Scientist: Our target is protein CTLA-2-beta-like isoform X1 from the catfish Clarias gariepinus, possibly just one domain of it.

Target sequence: MLLQMMASGKSTPLDSSLDASWKKWKTTYKKDYKTPAEEASRRAIWEENLKIIERHNQEYKKGLQTCELGMNQFGDMAPNEVGRGGLLESCGQ

Starting nanobody: QVQLQESGGGLVQAGGSLRLSCTTSGLTYSNYAVSWFRQAPGEEREFVGAILYSNGRTDYADSVKGRFTISRDNAKNTFYLQMNSLKTEDTAVYYCAAELLLSGTGIRIKEYWGQGTQVTVSS

Modelled complex:
Amino acid sequence: MLLQMMASGKSTPLDSSLDASWKKWKTTYKKDYKTPAEEASRRAIWEENLKIIERHNQEYKKGLQTCELGMNQFGDMAPNEVGRGGLLESCGQ
Amino acid sequence: QVQLQESGGGLVQAGGSLRLSCTTSGLTYSNYAVSWFRQAPGEEREFVGAILYSNGRTDYADSVKGRFTISRDNAKNTFYLQMNSLKTEDTAVYYCAAELLLSGTGIRIKEYWGQGTQVTVSS
């Protein structure tokens, strides 16, 4: 059930505690989505990326990673909208 | 190490065109994007547009869509911002930045900035 929902592109419920951060991010990077449905889809991607960043940066503070990750203007982009090229390392390459 | 240098700024009449260049060195051609930002006096730095190196995808702020185009010349390690139909409100210092991205995401691993180039649009 959960894996099927994820394969169909359905997202987990949005975390309302992030609403203020989302608004600030949109203002910072001049995001203006055309429809509420598009905004909800983009918000879900942004939340997933934020979780990756936060988890990684906790590891960084413990010395388990060699760099910090950061949110930027691409934080709402799906995997098929960014490159899949080349080998990717989490830090230093 | 990694360095970026903007060039091509100057004075131009409203309605005119100008091409900025961002020459990069020290990049290993990993997954990265080049982004353009601008800052007018007394204002916060604002996003203008970006190009993803891996696939050439571009994204633009609404205020410049249809007027500005980002392109690249890999042989010269140079990215361009072509600015057409310039308006006085486009007057700013323009910066390029290189952002290394985690594969399959828009997550920044590291960023490098140029020093900026002035663009002045007179009426």
């Amino acid at each position: 059930m959960l894996l099927q929902m994820m394969a169909s592109g359905k997202s987990t419920p949005l975390d309302s505690s992030l609403d203020a951060s989302w608004k600030k991010w949109k203002t910072t990077y001049k995001k203006d989505y055309k429809t509420p449905a598009e905004e909800a889809s983009r918000r879900a991607i942004w939340e997933e990326n934020l979780k990756i960043i936060e988890r990684h940066n906790q590891e960084y503070k413990k010395g388990l990673q060699t760099c910090e990750l950061g949110m930027n203007q691409f934080g709402d982009m799906a995997p098929n909208e960014v490159g899949r090229g080349g080998l990717l390392e989490s830090c230093g390459q | 190490q990694v360095q970026l240098q903007e060039s091509g700024g100057g004075l131009v009449q409203a309605g005119g065109s100008l091409r900025l260049s961002c020459t990069t060195s020290g990049l290993t051609y990993s997954n990265y994007a080049v982004s353009w930002f601008r800052q007018a006096p007394g204002e916060e730095r604002e996003f203008v547009g970006a190009i993803l190196y891996s696939n050439g995808r571009t994204d633009y702020a609404d205020s410049v869509k249809g007027r500005f185009t980002i392109s690249r010349d890999n042989a010269k390690n140079t990215f361009y911002l072509q600015m057409n139909s310039l308006k006085t409100e486009d007057t700013a210092v323009y910066y390029c930045a290189a952002e290394l991205l985690l594969s399959g995401t828009g997550i920044r691993i590291k960023e490098y900035w140029g020093q900026g180039t002035q663009v002045t649009v007179s009426s």

Where does the nanobody sit?

Colleague: Mostly against target loops, including L69 to F74 and G83 to S90, and on helical residues such as Y29, I52 and I53. Numbering runs sequentially along each chain, without an antibody scheme. All structures and effects on binding here are computed rather than measured.

Scientist: How do the binder swaps L101→M and R108→F affect the thermodynamic favourability of binding?

Colleague: It is predicted to go up. Binder F108 keeps arginine's backbone hydrogen bond to target G70 and extends its packing from G70 to M71 and N72. M101 only grazes target N72 and V82, where leucine rested against F74. A flat ring covering the loop may explain the gain, though neither swap is isolated. Both carry forward.

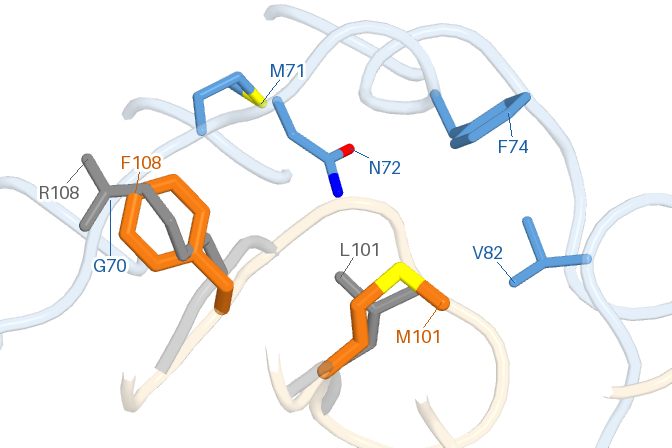
R108→F and L101→M beside target G70, M71, N72, F74 and V82, with old side chains gray, new ones orange and target residues blue. Here and below, any dashes link polar atoms that lie close in one sampled model; the text counts only contacts that most of the models share.

Scientist: Would S54→G with F108→L help or hurt the interaction?

Colleague: Hurt, by the prediction, relative to the best design so far. Glycine lacks the hydroxyl with which binder S54 bonds to the backbone of target V82. L108 keeps the bond to target G70 but no longer reaches M71. Either loss could matter, and both swaps are dropped.

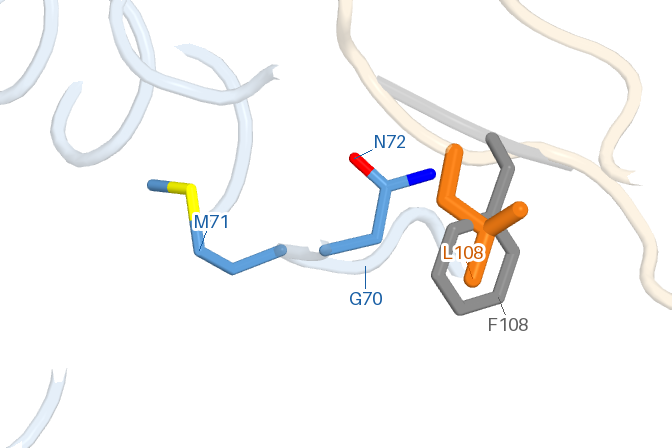
F108→L beside target G70, M71 and N72.

Scientist: With S103→T and G104→R, does the binder hold on any differently?

Colleague: Yes, it is expected to lose much of its hold, and no reliable pose emerges. Beforehand, binder S103 bonds to the backbone of target G85 and touches E89, while G104 pairs backbones with target G83. Such a close approach may leave no room for arginine.

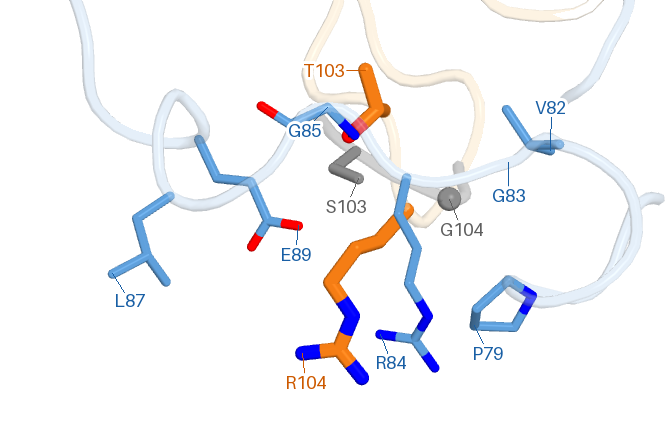
G104→R and S103→T with target V82, G83, R84, G85 and E89.

Scientist: Does A33→D with R57→N improve recognition of the target?

Colleague: No, predicted recognition worsens sharply, leaving the binder's placement uncertain. In the best design so far, A33 lies against target F74 and R57 against target M77. Burying a carboxylate beside a hydrophobic ring is a plausible cost, as is shortening the side chain that reaches the methionine.

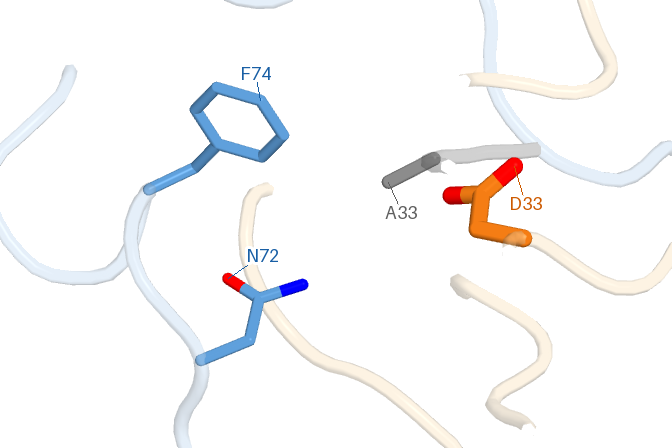
A33→D beside target N72 and F74.

Scientist: Would it bind better or worse after S103→N and F108→D?

Colleague: Far worse, as modelled. Binder N103 gives up serine's contacts with target G85 and E89, merely brushing L87 and L88. D108 retains the backbone bond to target G70 but loses the packing against G70 and M71. Binder G104 also loses its bond to target G83. A small, charged side chain seems a poor substitute for the ring.

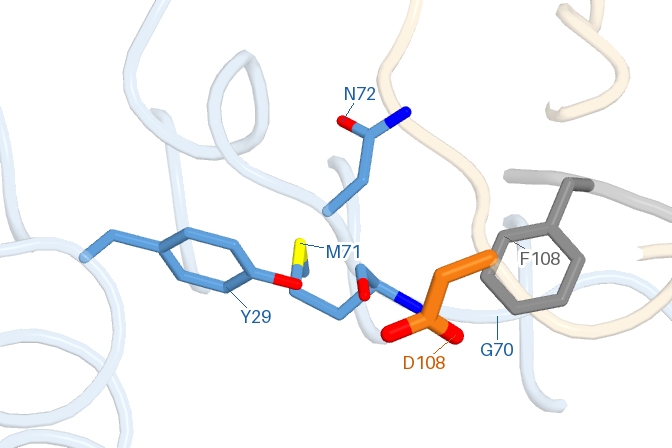
F108→D near target Y29, G70, M71 and N72, with the old binder laid onto the new pose.

Scientist: What happens to binding in the variant with L100→F and S103→G?

Colleague: It is predicted to go down. Binder L100 has no stable contact, and F100 only skims target L88. G103 loses serine's hydrogen bond to target G85 and its contact with E89, while binder L102 shifts from target E89 to L88. The ring apparently offers too little to offset those losses.

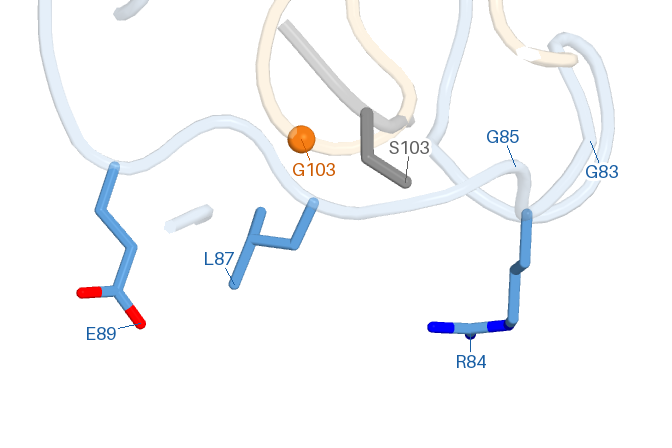
S103→G with target G83, R84, G85, L87 and E89.

Scientist: How is the favourability of binding affected by L52→K and I107→T?

Colleague: It falls steeply in the calculation, with no trustworthy pose. Before the swaps, binder L52 touches target F74 and V82, and I107 nestles among target N49, I52, I53 and L69. Both patches are largely hydrophobic, so charged lysine and small, polar threonine probably suit them poorly.

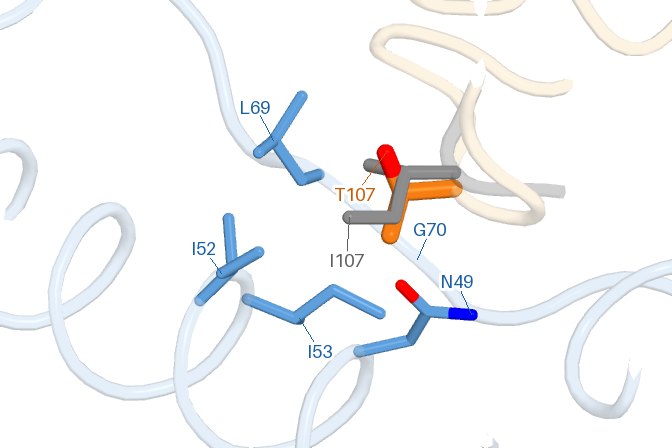
I107→T among target N49, I52, I53, L69 and G70.

Scientist: Would M101→R and G106→I help or hurt?

Colleague: They are predicted to hurt badly, and the new contacts cannot be placed. Binder M101 makes only light contact, but G106 shares a backbone hydrogen bond with target N72. Glycine allows close approaches and backbone angles that branched isoleucine may not, though the added charge could also contribute.

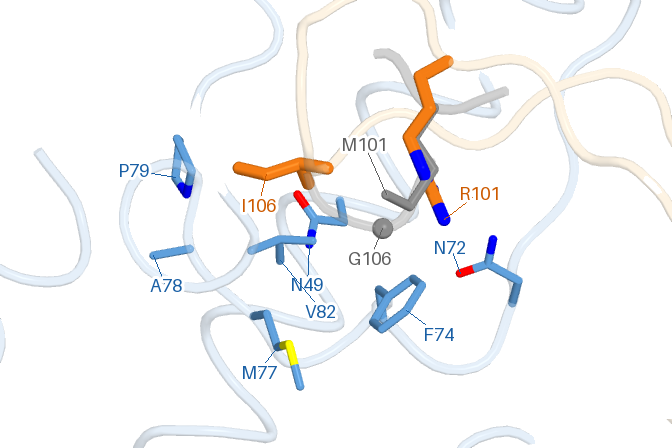
G106→I and M101→R near target N72, F74, M77 and V82.

Scientist: If we swap in D59→T and G106→D, does the hold change?

Colleague: Yes, the computed hold is much weaker, with no dependable pose. Binder D59 forms a salt bridge with target K31 and touches F74, and neutral threonine cannot keep that charge pair. Aspartate at binder position 106 may also disturb the backbone bond to target N72.

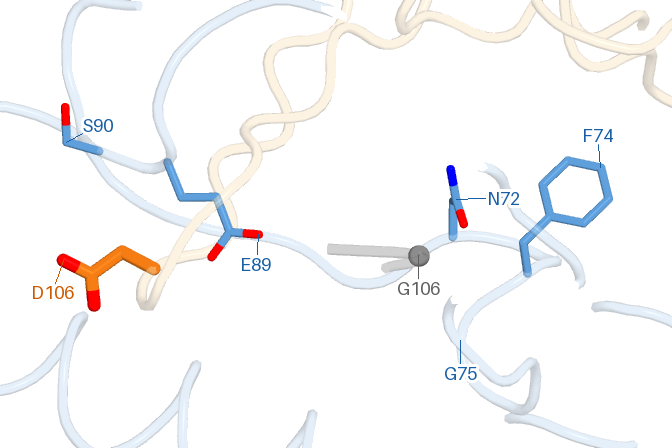
G106→D near target N72, F74 and G75, with the variant laid onto the earlier design's pose.

Scientist: Do F108→Y and I109→L confer better recognition?

Colleague: No, predicted recognition is about the same. Binder Y108 reproduces phenylalanine's contacts with target G70, M71 and N72, suggesting that either ring serves. L109 trades isoleucine's contacts with target C67 and L69 for E89. The best design so far keeps F108 and I109.

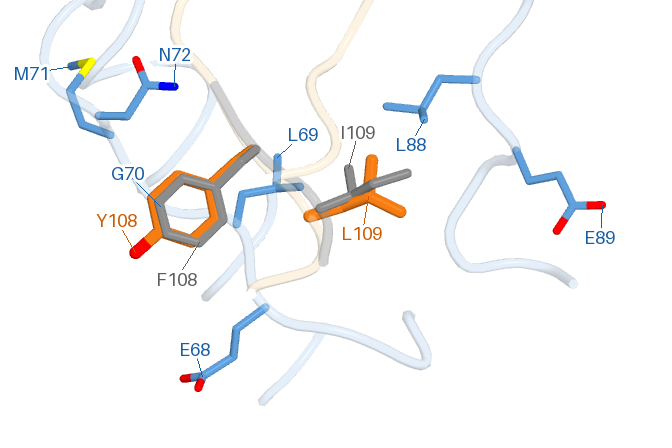
F108→Y and I109→L with target L69, G70, M71, N72 and E89.

Scientist: Is binding better or worse after N31→D and A33→Y?

Colleague: Much worse, the prediction says, and the pose is unresolved. Beforehand, binder N31 rests on target G85 and A33 on target F74. Tyrosine may overfill a space suited to a methyl group, but its effect cannot be separated from that of the new charge.

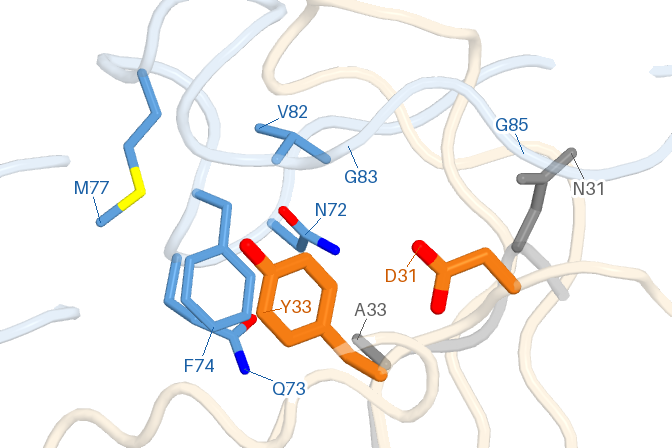
N31→D and A33→Y near target F74, V82 and G85, with the variant laid onto the earlier design's pose.

Scientist: What happens to binding with A33→T and L102→P?

Colleague: It is expected to drop a long way. Binder T33 still meets target F74, but P102 keeps only a trace of leucine's contact with target E89, and the bond from binder G104 to target G83 disappears. Proline restricts the backbone and may distort CDR3, the binder's third binding loop; threonine may carry its own cost.

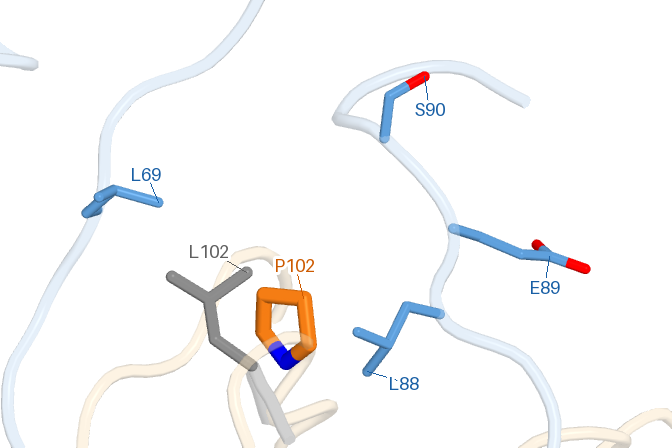
L102→P with target L69, L88, E89 and S90.

Scientist: How do L52→M and I109→L affect how favourable binding is?

Colleague: Computed favourability goes down. Binder M52 keeps target F74 and V82 and adds M77, while L109 moves from target C67 and L69 to L88 and C91. Binder G106 loses its bond to target N72, and L102 its contact with target E89. Those CDR3 changes may outweigh methionine's extra reach.

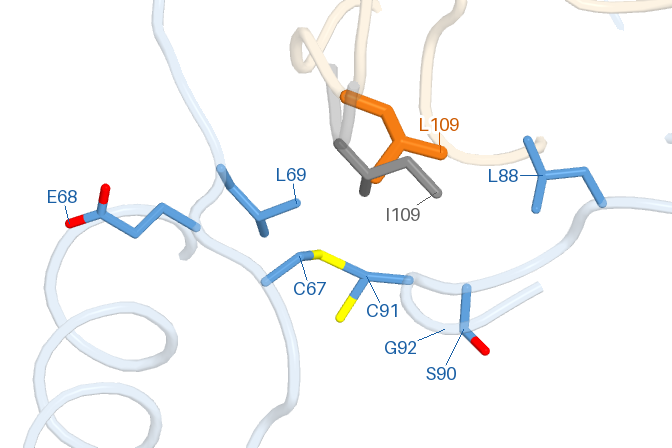
I109→L with target C67, L69, L88 and C91.

Scientist: Would S30→L with G106→F help or hurt?

Colleague: Hurt greatly, as modelled, with no convincing pose. Binder S30 only brushes target G85 and G86, whereas G106 bonds to the backbone of target N72. Crowding by the ring is therefore the likelier cause, consistent with the earlier replacements of this glycine.

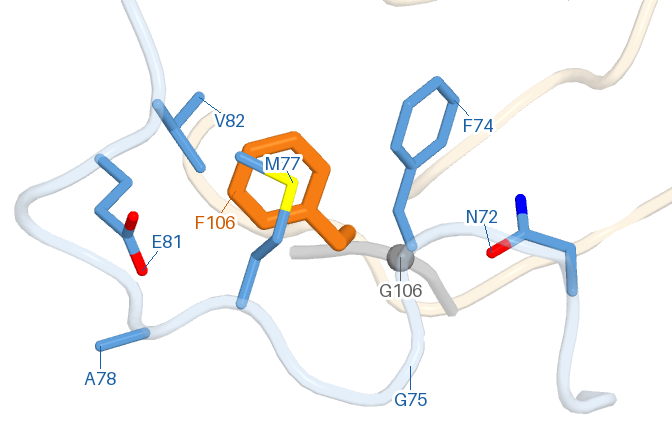
G106→F near target N72, F74, M77 and V82.

Scientist: Does the variant with Y53→W and E99→Q hold onto the target any differently?

Colleague: Yes, it is predicted to hold on better. Neither ring at binder position 53 makes a lasting contact, and Q99 hydrogen-bonds to target N72 as glutamate does, so the direct contacts don't explain it. Elsewhere, binder L100 gains packing against target L88, and L102 against target L69 and L88. Removing a charge may ease burial or let the loop settle. Both swaps join the best design so far.

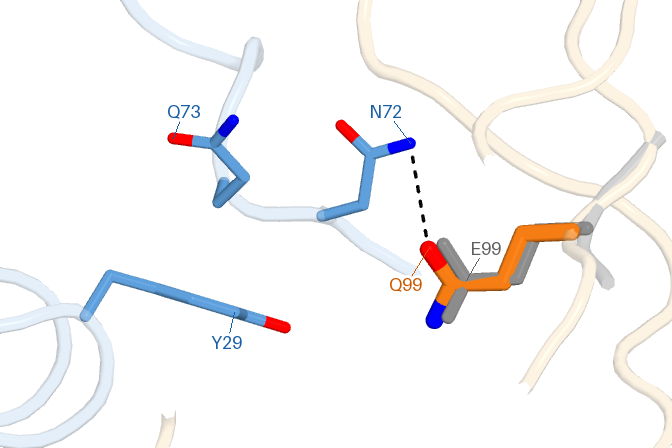
E99→Q beside target Y29, N72 and Q73.

Scientist: On that design, do L100→F and T105→L improve recognition?

Colleague: No, modelled recognition gets far worse. Binder L100 now sits against target L88, which F100 scarcely reaches. L105 keeps threonine's faint contact with target V82 and adds only a glancing one with N49. Binder L102 and S103 lose their packing and backbone bond, respectively, with target L88, and G106 loses its bond to target N72. The extra bulk seems to unseat the loop.

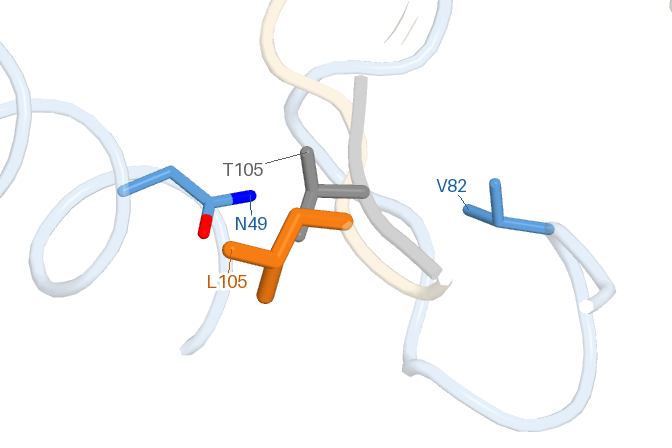
T105→L beside target N49 and V82.

Scientist: Would it bind better or worse after G106→D and I109→P?

Colleague: Far worse, by prediction, with no credible pose. In the best design so far, G106 bonds to target N72 and I109 lies against target C67, L69 and L88. Adding a charge and constraining the backbone could disrupt both.

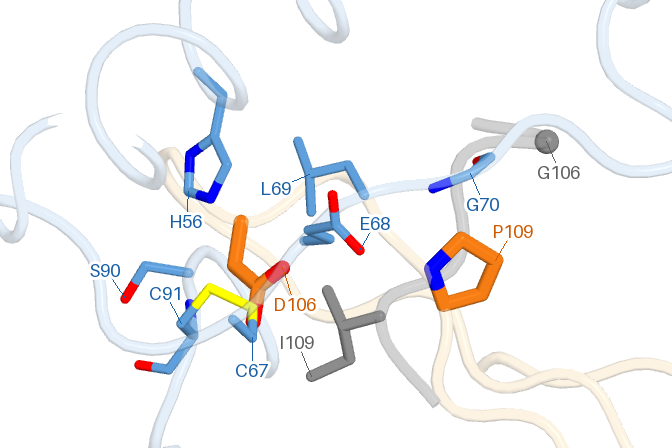
I109→P and G106→D near target C67, L69, G70 and S90, with the variant laid onto the earlier design's pose.

Scientist: Which design comes out best overall?

Colleague: The one carrying Y53→W, E99→Q, L101→M and R108→F. It is predicted to bind far better than the start, with a confidently modelled interface.

Its sequence: QVQLQESGGGLVQAGGSLRLSCTTSGLTYSNYAVSWFRQAPGEEREFVGAILWSNGRTDYADSVKGRFTISRDNAKNTFYLQMNSLKTEDTAVYYCAAQLMLSGTGIFIKEYWGQGTQVTVSS

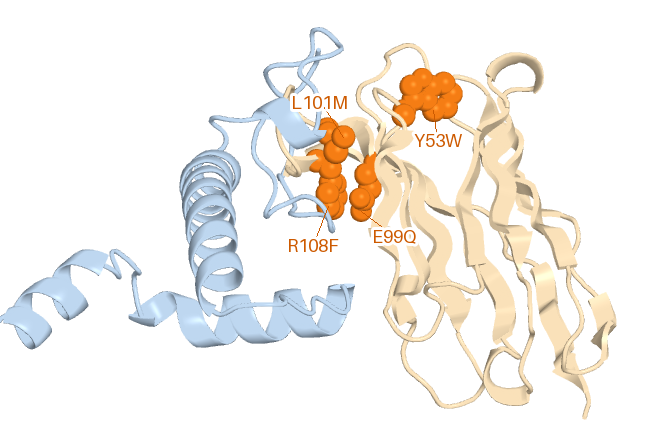
The whole final complex, with the target pale blue, the binder pale orange and side chains that differ from the start as orange spheres.

Scientist: So what does this target want from a binder?

Colleague: The predictions favour a CDR3 that combines hydrophobic packing with backbone hydrogen bonds. Binder I107 fills the patch at target I52, I53 and L69, while binder L100, L102 and I109 together cover target L69 and L88. An aromatic ring at binder position 108 suits target G70 to N72. Binder S103, G104 and G106 pair backbones with target L88, G83 and N72, and the original serine and glycines are favoured there. Neutral Q99 is favoured together with W53.

Around target F74, the predictions prefer a small binder residue at 33 and a hydrophobic one at 52, flanked by binder S54 bonding to target V82 and binder D59 pairing with target K31. Because the swaps come in pairs, these individual preferences remain inferences. They argue against new charges on the hydrophobic patches, side chains on those two glycines, and prolines at binder positions 102 and 109.